A lysine on a helix of bacterial 4a-hydroxytetrahydrobiopterin dehydratase offers a binder two things at once: a positive charge to pair with and a long hydrocarbon stem to lean on. Here a nanobody faces that lysine and the helical surface around it.

Target sequence: MVLEAAELEKQLGDLPAWQCQSGRLVRTLTFRNFADALDFVNRVGKLAEEANHHPDILLHNWNQVTLTLWTHDAGGLTLLDVNLAHKIDAVAS

Starting nanobody: EVQLVESGGGLVQPGGSLTLSCAASGSISGIDLMAWYRQAPGKKRELVAGITSGGSIYYADSVKGRFTISRDNAKNSVYLQMNSLRAEDTAVYYCAVLLEEPRPGLHWGQGTLVTVSS

This is the structural model for those sequences.
Amino acid sequence: MVLEAAELEKQLGDLPAWQCQSGRLVRTLTFRNFADALDFVNRVGKLAEEANHHPDILLHNWNQVTLTLWTHDAGGLTLLDVNLAHKIDAVAS
Amino acid sequence: EVQLVESGGGLVQPGGSLTLSCAASGSISGIDLMAWYRQAPGKKRELVAGITSGGSIYYADSVKGRFTISRDNAKNSVYLQMNSLRAEDTAVYYCAVLLEEPRPGLHWGQGTLVTVSS
């Protein structure tokens, strides 16, 4: 179920590290080096498999990871995206 | 409606230990992430530790090796064992849970103060 704009705004209030861009939740993280970035990708991957909900993951610029969340079958953002974003924040410290 | 009750805070000397507890009660279904955050005076609230319903566990670098998170799903409770406490661990500690129903999203407790001082 795609989130209505008011509900999405409320949920984003608890996700300050994420931006809503064209119906997607996007976060870019910068790491000290490539190895730390890759380790983060693997931690996100474990969460994605556990949730059976998978972000687009882009490791780029040797030490940056951009994550994009949306629910393809719904055509927009759902609670699956919000919930996974919270879990990703938990492993992003 | 959901209620989060934190306990276990207090004053402790450096090198000491405390166990924080948080119980979620009320009309709740589907707790996923259970987590502890903290906020020291003049600082932003930060994640300390988290544990998902699938069993994935995370710790902030500043607490790794000293703190242990656990959960008891039968009691809808999350715990934080804090060992080898340092002055920089002084903060208000908040329980947070990620709910599916009745109000989806992240829900916060009122906090419990931990003071580490000699």
């Amino acid at each position: 179920m795609v989130l209505e704009a008011a509900e999405l705004e409320k949920q984003l209030g608890d996700l300050p590290a994420w931006q809503c861009q064209s119906g997607r939740l996007v976060r870019t993280l910068t790491f000290r080096n490539f190895a730390d970035a890759l380790d983060f990708v693997n931690r996100v991957g474990k969460l994605a498999e556990e949730a059976n909900h998978h972000p687009d993951i882009l490791l780029h610029n040797w030490n940056q990871v951009t994550l994009t969340l949306w629910t393809h079958d719904a055509g927009g953002l759902t609670l699956l995206d919000v919930n996974l974003a919270h879990k990703i924040d938990a492993v992003a410290s | 409606e959901v209620q989060l009750v934190e306990s276990g805070g207090g004053l402790v000397q450096p090198g000491g230990s405390l166990t924080l507890s948080c119980a979620a009660s009320g009309s709740i279904s589907g707790i996923d992430l259970m987590a502890w955050y903290r906020q020291a005076p003049g600082k932003k609230r930060e994640l300390v530790a988290g544990i998902t319903s699938g069993g994935s566990i995370y710790y902030a670098d500043s607490v790794k090796g000293r703190f242990t998170i656990s959960r008891d799903n039968a009691k809808n409770s999350v715990y934080l064992q804090m060992n080898s406490l340092r002055a920089e661990d002084t903060a208000v500690y908040y329980c947070a849970v990620l709910l599916e129903e009745p109000r989806p999203g992240l829900h916060w407790g009122q906090g419990t103060l931990v003071t580490v001082s000699s």

Structures and binding effects alike come from a computer model of the interface, with nothing measured. Numbering runs sequentially along each chain, not by an antibody scheme, and the target's lysine is Lys87. All replacements are in the binder. Each variant is built on the best design so far and compared with it, and its replacements are kept only if it scores above that design.

What does D32M/G54S do? In CDR1, Asp32 lies against the target's Lys87 and forms a salt bridge with it, while Gly54 in CDR2 grazes the target's Glu50.

Result: The variant scores below the starting design and has no reliable placement on the target. Methionine cannot form the salt bridge, a likely cost, although the serine may also contribute.

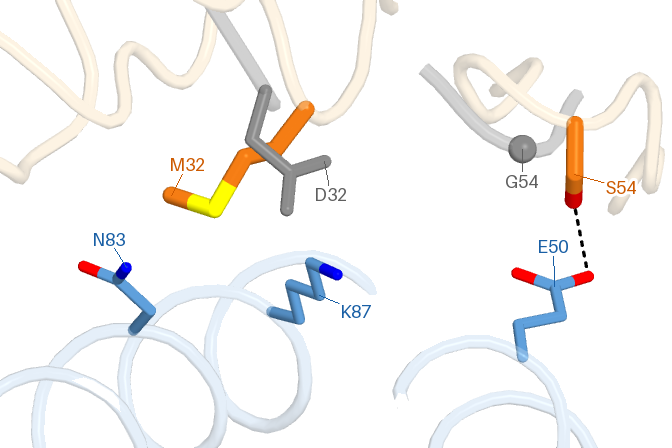
D32M/G54S near target Glu50, Asn83 and Lys87, with old side chains in gray, new ones in orange and target residues in blue. Throughout, dashed lines are the polar contacts of just the one model drawn; the description keeps to bonds found in a majority of the models.

How does L33R/T52D fare? Leu33 in CDR1 rests on the target's Ala90. Thr52 in CDR2 hydrogen-bonds to the target's Glu50 and touches its Lys87.

Result: It scores far below the start, and its binding position is uncertain. Aspartate may repel Glu50, and arginine brings a positive charge close to Lys87, so either could be responsible.

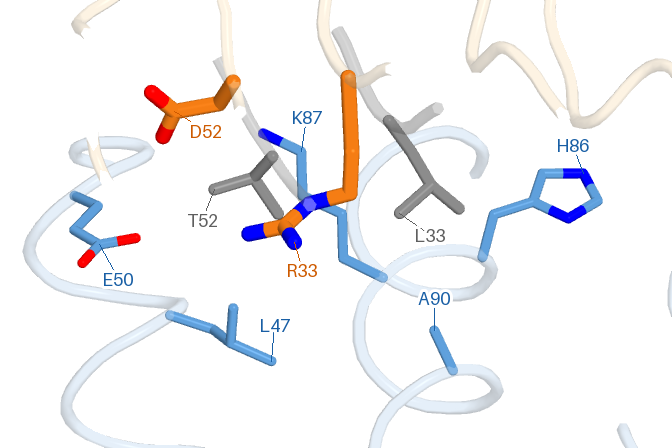
L33R/T52D with target Leu47, Glu50, His86, Lys87 and Ala90.

What follows from G55R/L106Y? Gly55 in CDR2 just brushes the target's Glu50, and Leu106 in CDR3 sits against the target's His86.

Result: This pair scores below the starting design. The model cannot place it with confidence, so it is only an inference that one of the larger side chains fits poorly.

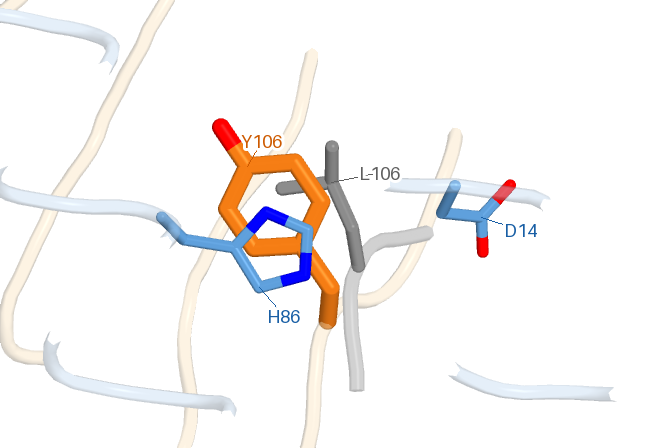
L106Y beside target Asp14 and His86.

What happens with two aspartates, L33D/R103D? The binder's Leu33 touches the target's Ala90, while Arg103 in CDR3 lies near a like charge, the target's Lys10.

Result: The variant scores far below the start, with no dependable structure for the complex. Any relief of repulsion at Lys10 is probably outweighed by the cost of putting a charge into the nonpolar contact at Ala90.

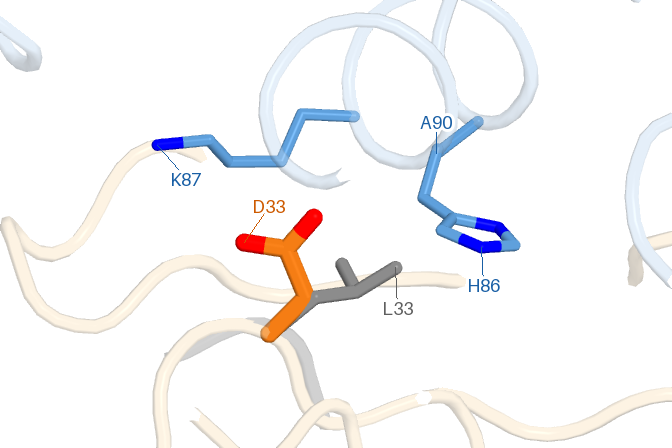
L33D laid onto the earlier design's pose, with target His86, Lys87 and Ala90.

How does Y58D/L106F compare? Tyr58 in CDR2 spreads across the target's Ala90, Val91 and Ser93, and the binder's Leu106 meets the target's His86.

Result: It scores below the starting design, and its contacts are unresolved. A short, charged aspartate seems a poor substitute for a ring on this largely nonpolar patch, though the effect of Phe106 cannot be separated.

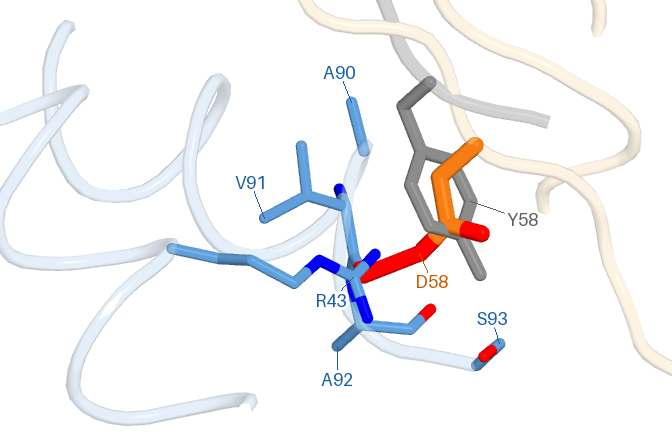
Y58D with target Arg43, Ala90, Val91, Ala92 and Ser93.

What comes of changing two CDR1 neighbours with D32K/L33F? Asp32 pairs with the target's Lys87, and Leu33 contacts the target's Ala90.

Result: This variant scores far below the start and finds no convincing orientation. Lysine would turn an attraction to Lys87 into a repulsion, and phenylalanine may be too bulky for the space leucine occupies.

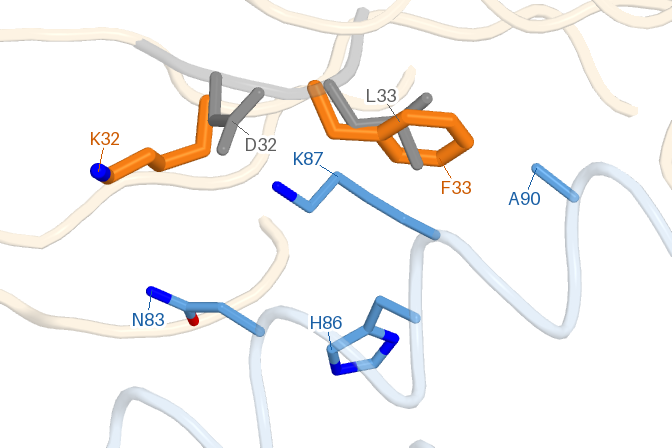
D32K/L33F overlaid on the earlier design's pose, with target Asn83, His86, Lys87 and Ala90.

What about two smaller side chains, L33V/R103A? The binder's Leu33 reaches the target's Ala90, and its Arg103 sits close to the target's Lys10.

Result: The pair scores below the starting design, without a trustworthy placement. Valine remains nonpolar but is shorter and may not reach the helix as well. Whether losing the arginine helps or hurts is unknown.

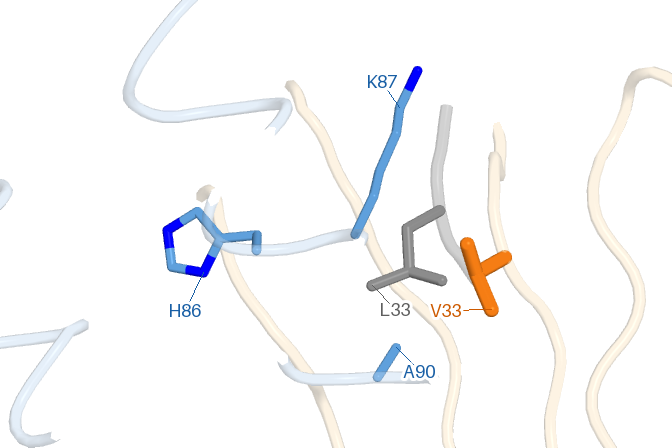
L33V facing target His86, Lys87 and Ala90.

Where does D32I/G105S land? The binder's Asp32 makes the salt bridge to the target's Lys87, and Gly105 in CDR3 skims the target's Gln11.

Result: It scores far below the start, and the complex is poorly defined. Losing the charge pair is again a plausible cause, and serine may also restrict a bend that glycine allows in the loop.

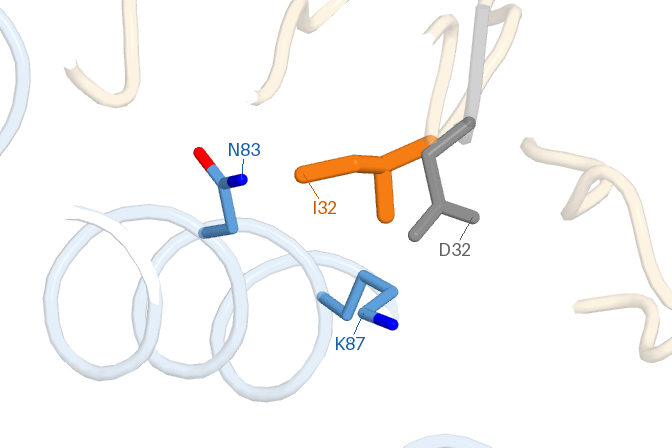
D32I placed on the earlier design's pose, with target Asn83 and Lys87.

What is the effect of G54R/L106I? The binder's Gly54 has only glancing contact with the target's Glu50, and its Leu106 leans on the target's His86.

Result: The variant scores about level with the starting design and is not kept. Arg54 now lies against Glu50, and Ile106 touches the target's Asp14 as well as His86. Both replacements appear tolerated, but the added contacts bring no clear gain in predicted binding.

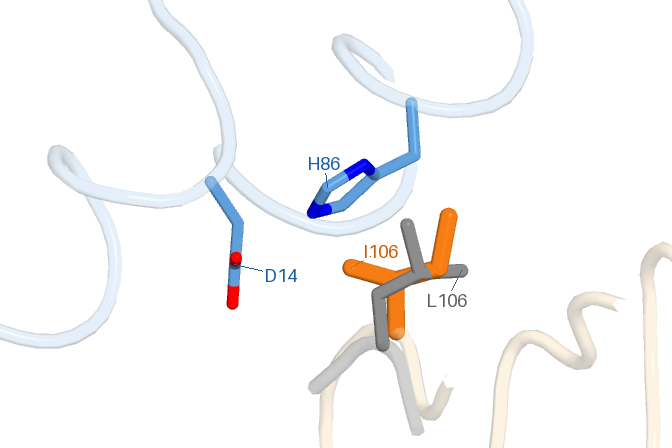
L106I with target Asp14 and His86.

How do the replacements L33V/T52D behave together? The binder's Leu33 covers the target's Ala90, while its Thr52 hydrogen-bonds to Glu50 and rests against Lys87 on the target.

Result: Together they score far below the start, with no secure binding position. Valine costs less in its earlier pairing with R103A, which casts suspicion on Asp52: it would put a negative charge where Glu50 had a hydrogen-bond donor.

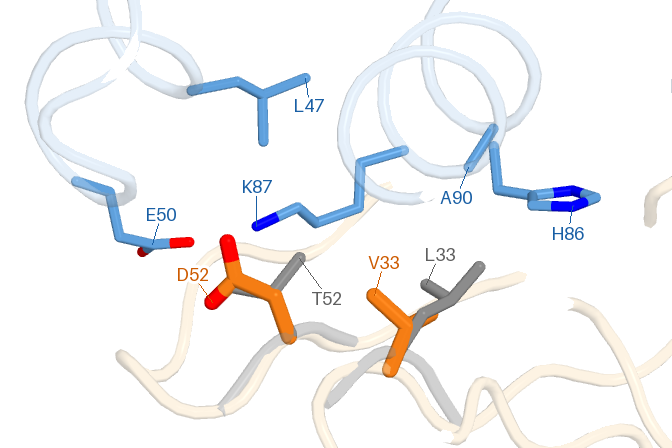
L33V/T52D laid onto the earlier design's pose, with target Leu47, Glu50, His86, Lys87 and Ala90.

What does Y58P/Y59S do in CDR2? Tyr58 lies over the target's Ala90, Val91 and Ser93, whereas Tyr59 has no lasting contact with the target.

Result: This variant scores below the starting design and cannot be placed reliably. Proline removes both the aromatic ring and a backbone hydrogen-bond donor, and either replacement could disturb the binder's local structure.

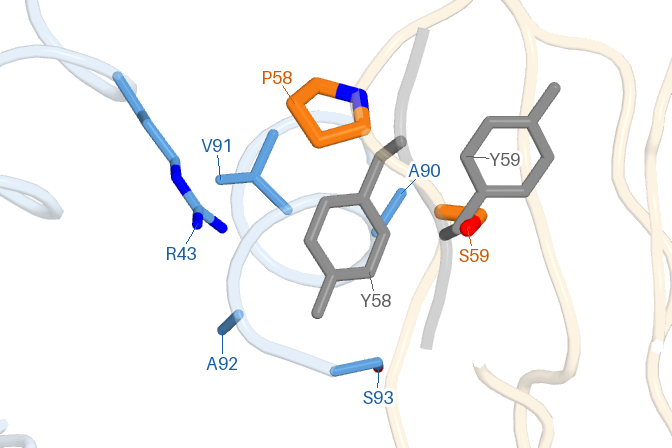
Y58P/Y59S with target Arg43, Ala90, Val91, Ala92 and Ser93.

How do two serines, T52S/G105S, fare? The binder's Thr52 engages the target's Glu50 and Lys87, and its Gly105 lightly touches the target's Gln11.

Result: They score below the start, leaving the interface uncertain. Serine keeps threonine's hydroxyl but lacks its methyl group, which may matter beside Lys87. However, G105S also appears in an earlier losing variant and could account for the drop.

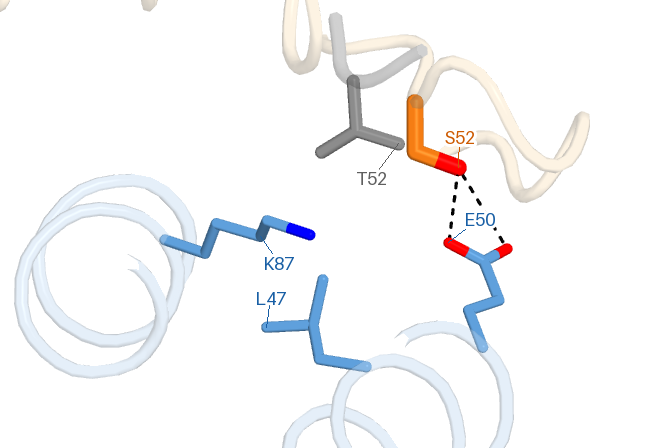
T52S near target Leu47, Glu50 and Lys87.

What happens with G54Y/L98D? The binder's Gly54 is at the fringe of the target's Glu50, and Leu98 in CDR3 nestles against the target's Asn83 and His86.

Result: The variant scores far below the starting design, with no credible placement. Since position 54 accepts a large arginine in another variant, the likelier cause is swapping a packed leucine for aspartate, which is costly to shield from water.

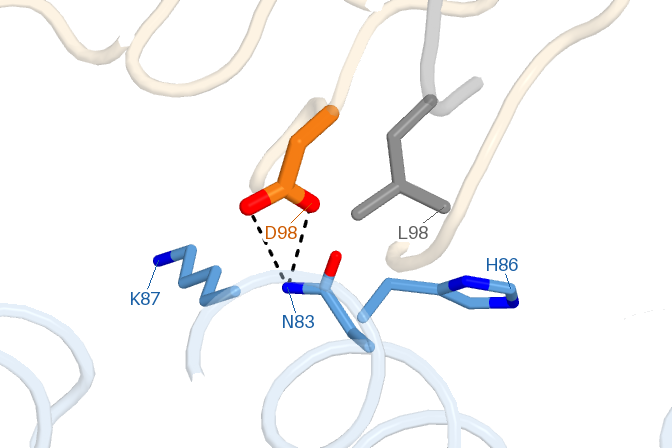
L98D with target Asn83, His86 and Lys87.

How does G55A/S56D compare? In CDR2, Gly55 scarcely meets the target's Glu50, while Ser56 hydrogen-bonds to it.

Result: It scores below the start, and the model settles on no clear arrangement. Aspartate probably repels the glutamate that serine bonds with, and alanine may strain the glycine-rich turn.

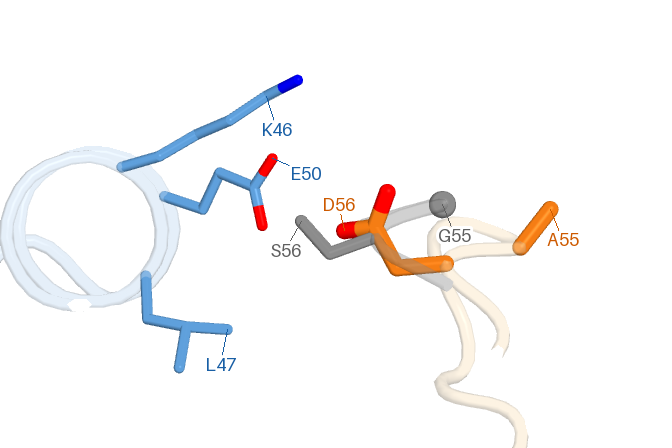
G55A/S56D beside target Lys46, Leu47 and Glu50.

What follows from I57T/E101R? Neither Ile57 in CDR2 nor Glu101 in CDR3 touches the target consistently.

Result: The variant scores far above the start and becomes the best design so far, so both replacements carry forward. Thr57 makes a backbone hydrogen bond to the target's Lys46, and the binder's Tyr58 gains contact with that lysine too. Arg101 still has no stable partner.

CDR2 may be seated better, since a backbone bond depends on how the chain lies. The charge reversal at position 101 could also act indirectly, through loop shape or longer-range attraction, so neither replacement can take the credit alone.

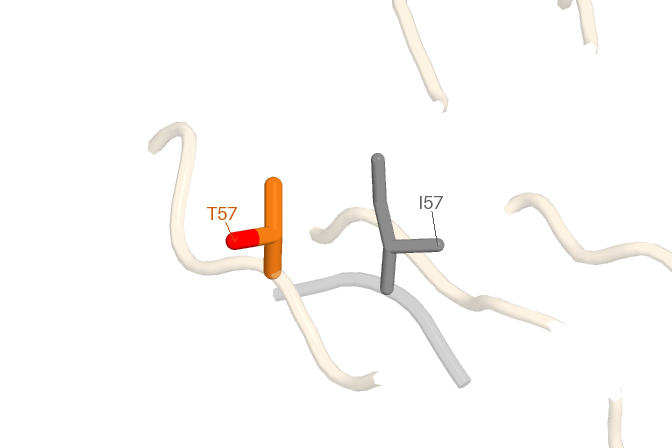
I57T, with no target residue near enough to be drawn.

What does Y58F/L99I do to this design? The binder's Tyr58 now lies against the target's Arg43, Lys46, Leu47 and Val91, and hydrogen-bonds to the backbone of that Leu47. Leu99 in CDR3 makes no persistent target contact.

Result: It scores above the best design so far, and both replacements are kept. The binder shifts, leaving Phe58 on the target's Ala90 and Val91. Its Ser56 and Pro104 gain backbone hydrogen bonds to the target's Glu50 and Gln11 respectively, and its Leu98 gains contact with the target's Asn83.

In exchange, the binder's Tyr37 loses a hydrogen bond to the backbone of target Ala90, its own Leu47 leaves target Val91, and its Thr52 stops packing against Glu50, though it still hydrogen-bonds there. A ring without a hydroxyl may settle more readily on the nonpolar patch, but Ile99 could also help by reshaping CDR3.

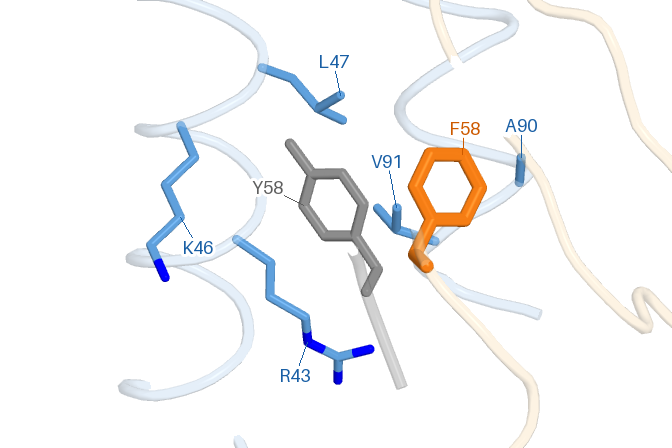
Y58F with target Arg43, Lys46, Leu47, Ala90 and Val91.

How does L33R/E100D fare on the shifted interface? The binder's Leu33 now rests on the target's Lys87, and Glu100 in CDR3 grazes the target's Leu79.

Result: This variant scores far below the best design so far and has no reliable placement. Arginine next to Lys87 would bring like charges together, which fits the earlier drop with L33R/T52D, though neither variant isolates it.

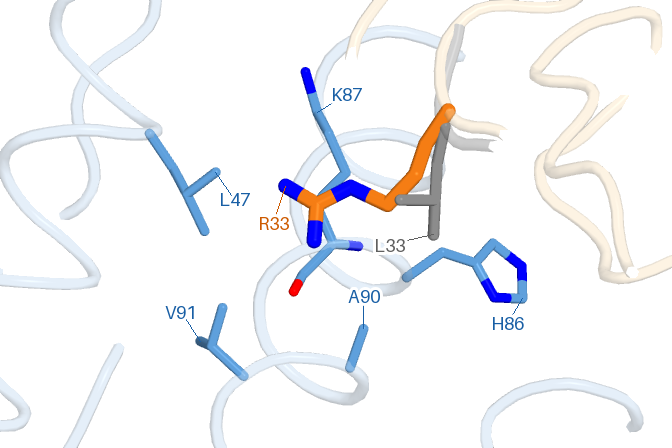
L33R overlaid on the earlier design's pose, with target Leu47, His86, Lys87, Ala90 and Val91.

The best design overall carries I57T/Y58F/L99I/E101R. It scores far above the start, and its interface is predicted with confidence.

Final sequence: EVQLVESGGGLVQPGGSLTLSCAASGSISGIDLMAWYRQAPGKKRELVAGITSGGSTFYADSVKGRFTISRDNAKNSVYLQMNSLRAEDTAVYYCAVLIERPRPGLHWGQGTLVTVSS

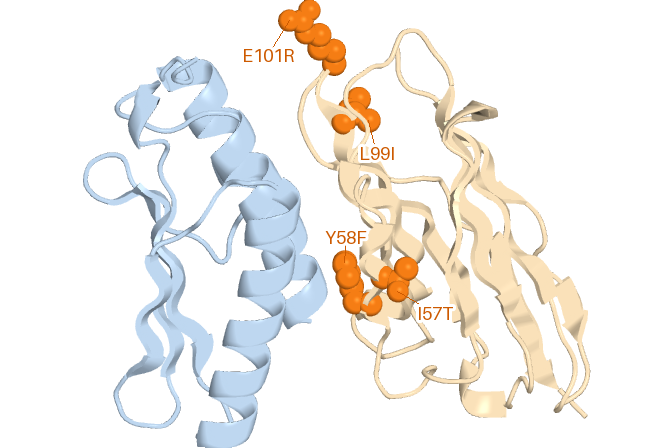
The whole final complex, with the target in pale blue, the binder in pale orange and side chains that differ from the start as orange spheres.

The predictions favor a binder that meets both parts of the target's Lys87, with aspartate at position 32 for the charge and leucine at 33 for the stem. They favor neutral hydrogen-bond donors, Thr52 and Ser56, facing the target's Glu50, and an aromatic ring at 58 over the target's Ala90 and Val91. In CDR3, nonpolar Leu98 covers the target's Asn83 and His86, while Pro104 meets its Leu79 and Gln11. The gains come in pairs, Thr57 with Arg101 and Phe58 with Ile99, mostly at positions bordering the original contacts.

The predictions disfavor variants that remove the acid at binder position 32, put a charged, smaller or bulkier residue at 33, bring an acid to 52, 56 or 98, or give up the ring at 58 or the glycine at 105. Because every replacement is tested with a partner, these preferences remain inferences about predicted binding.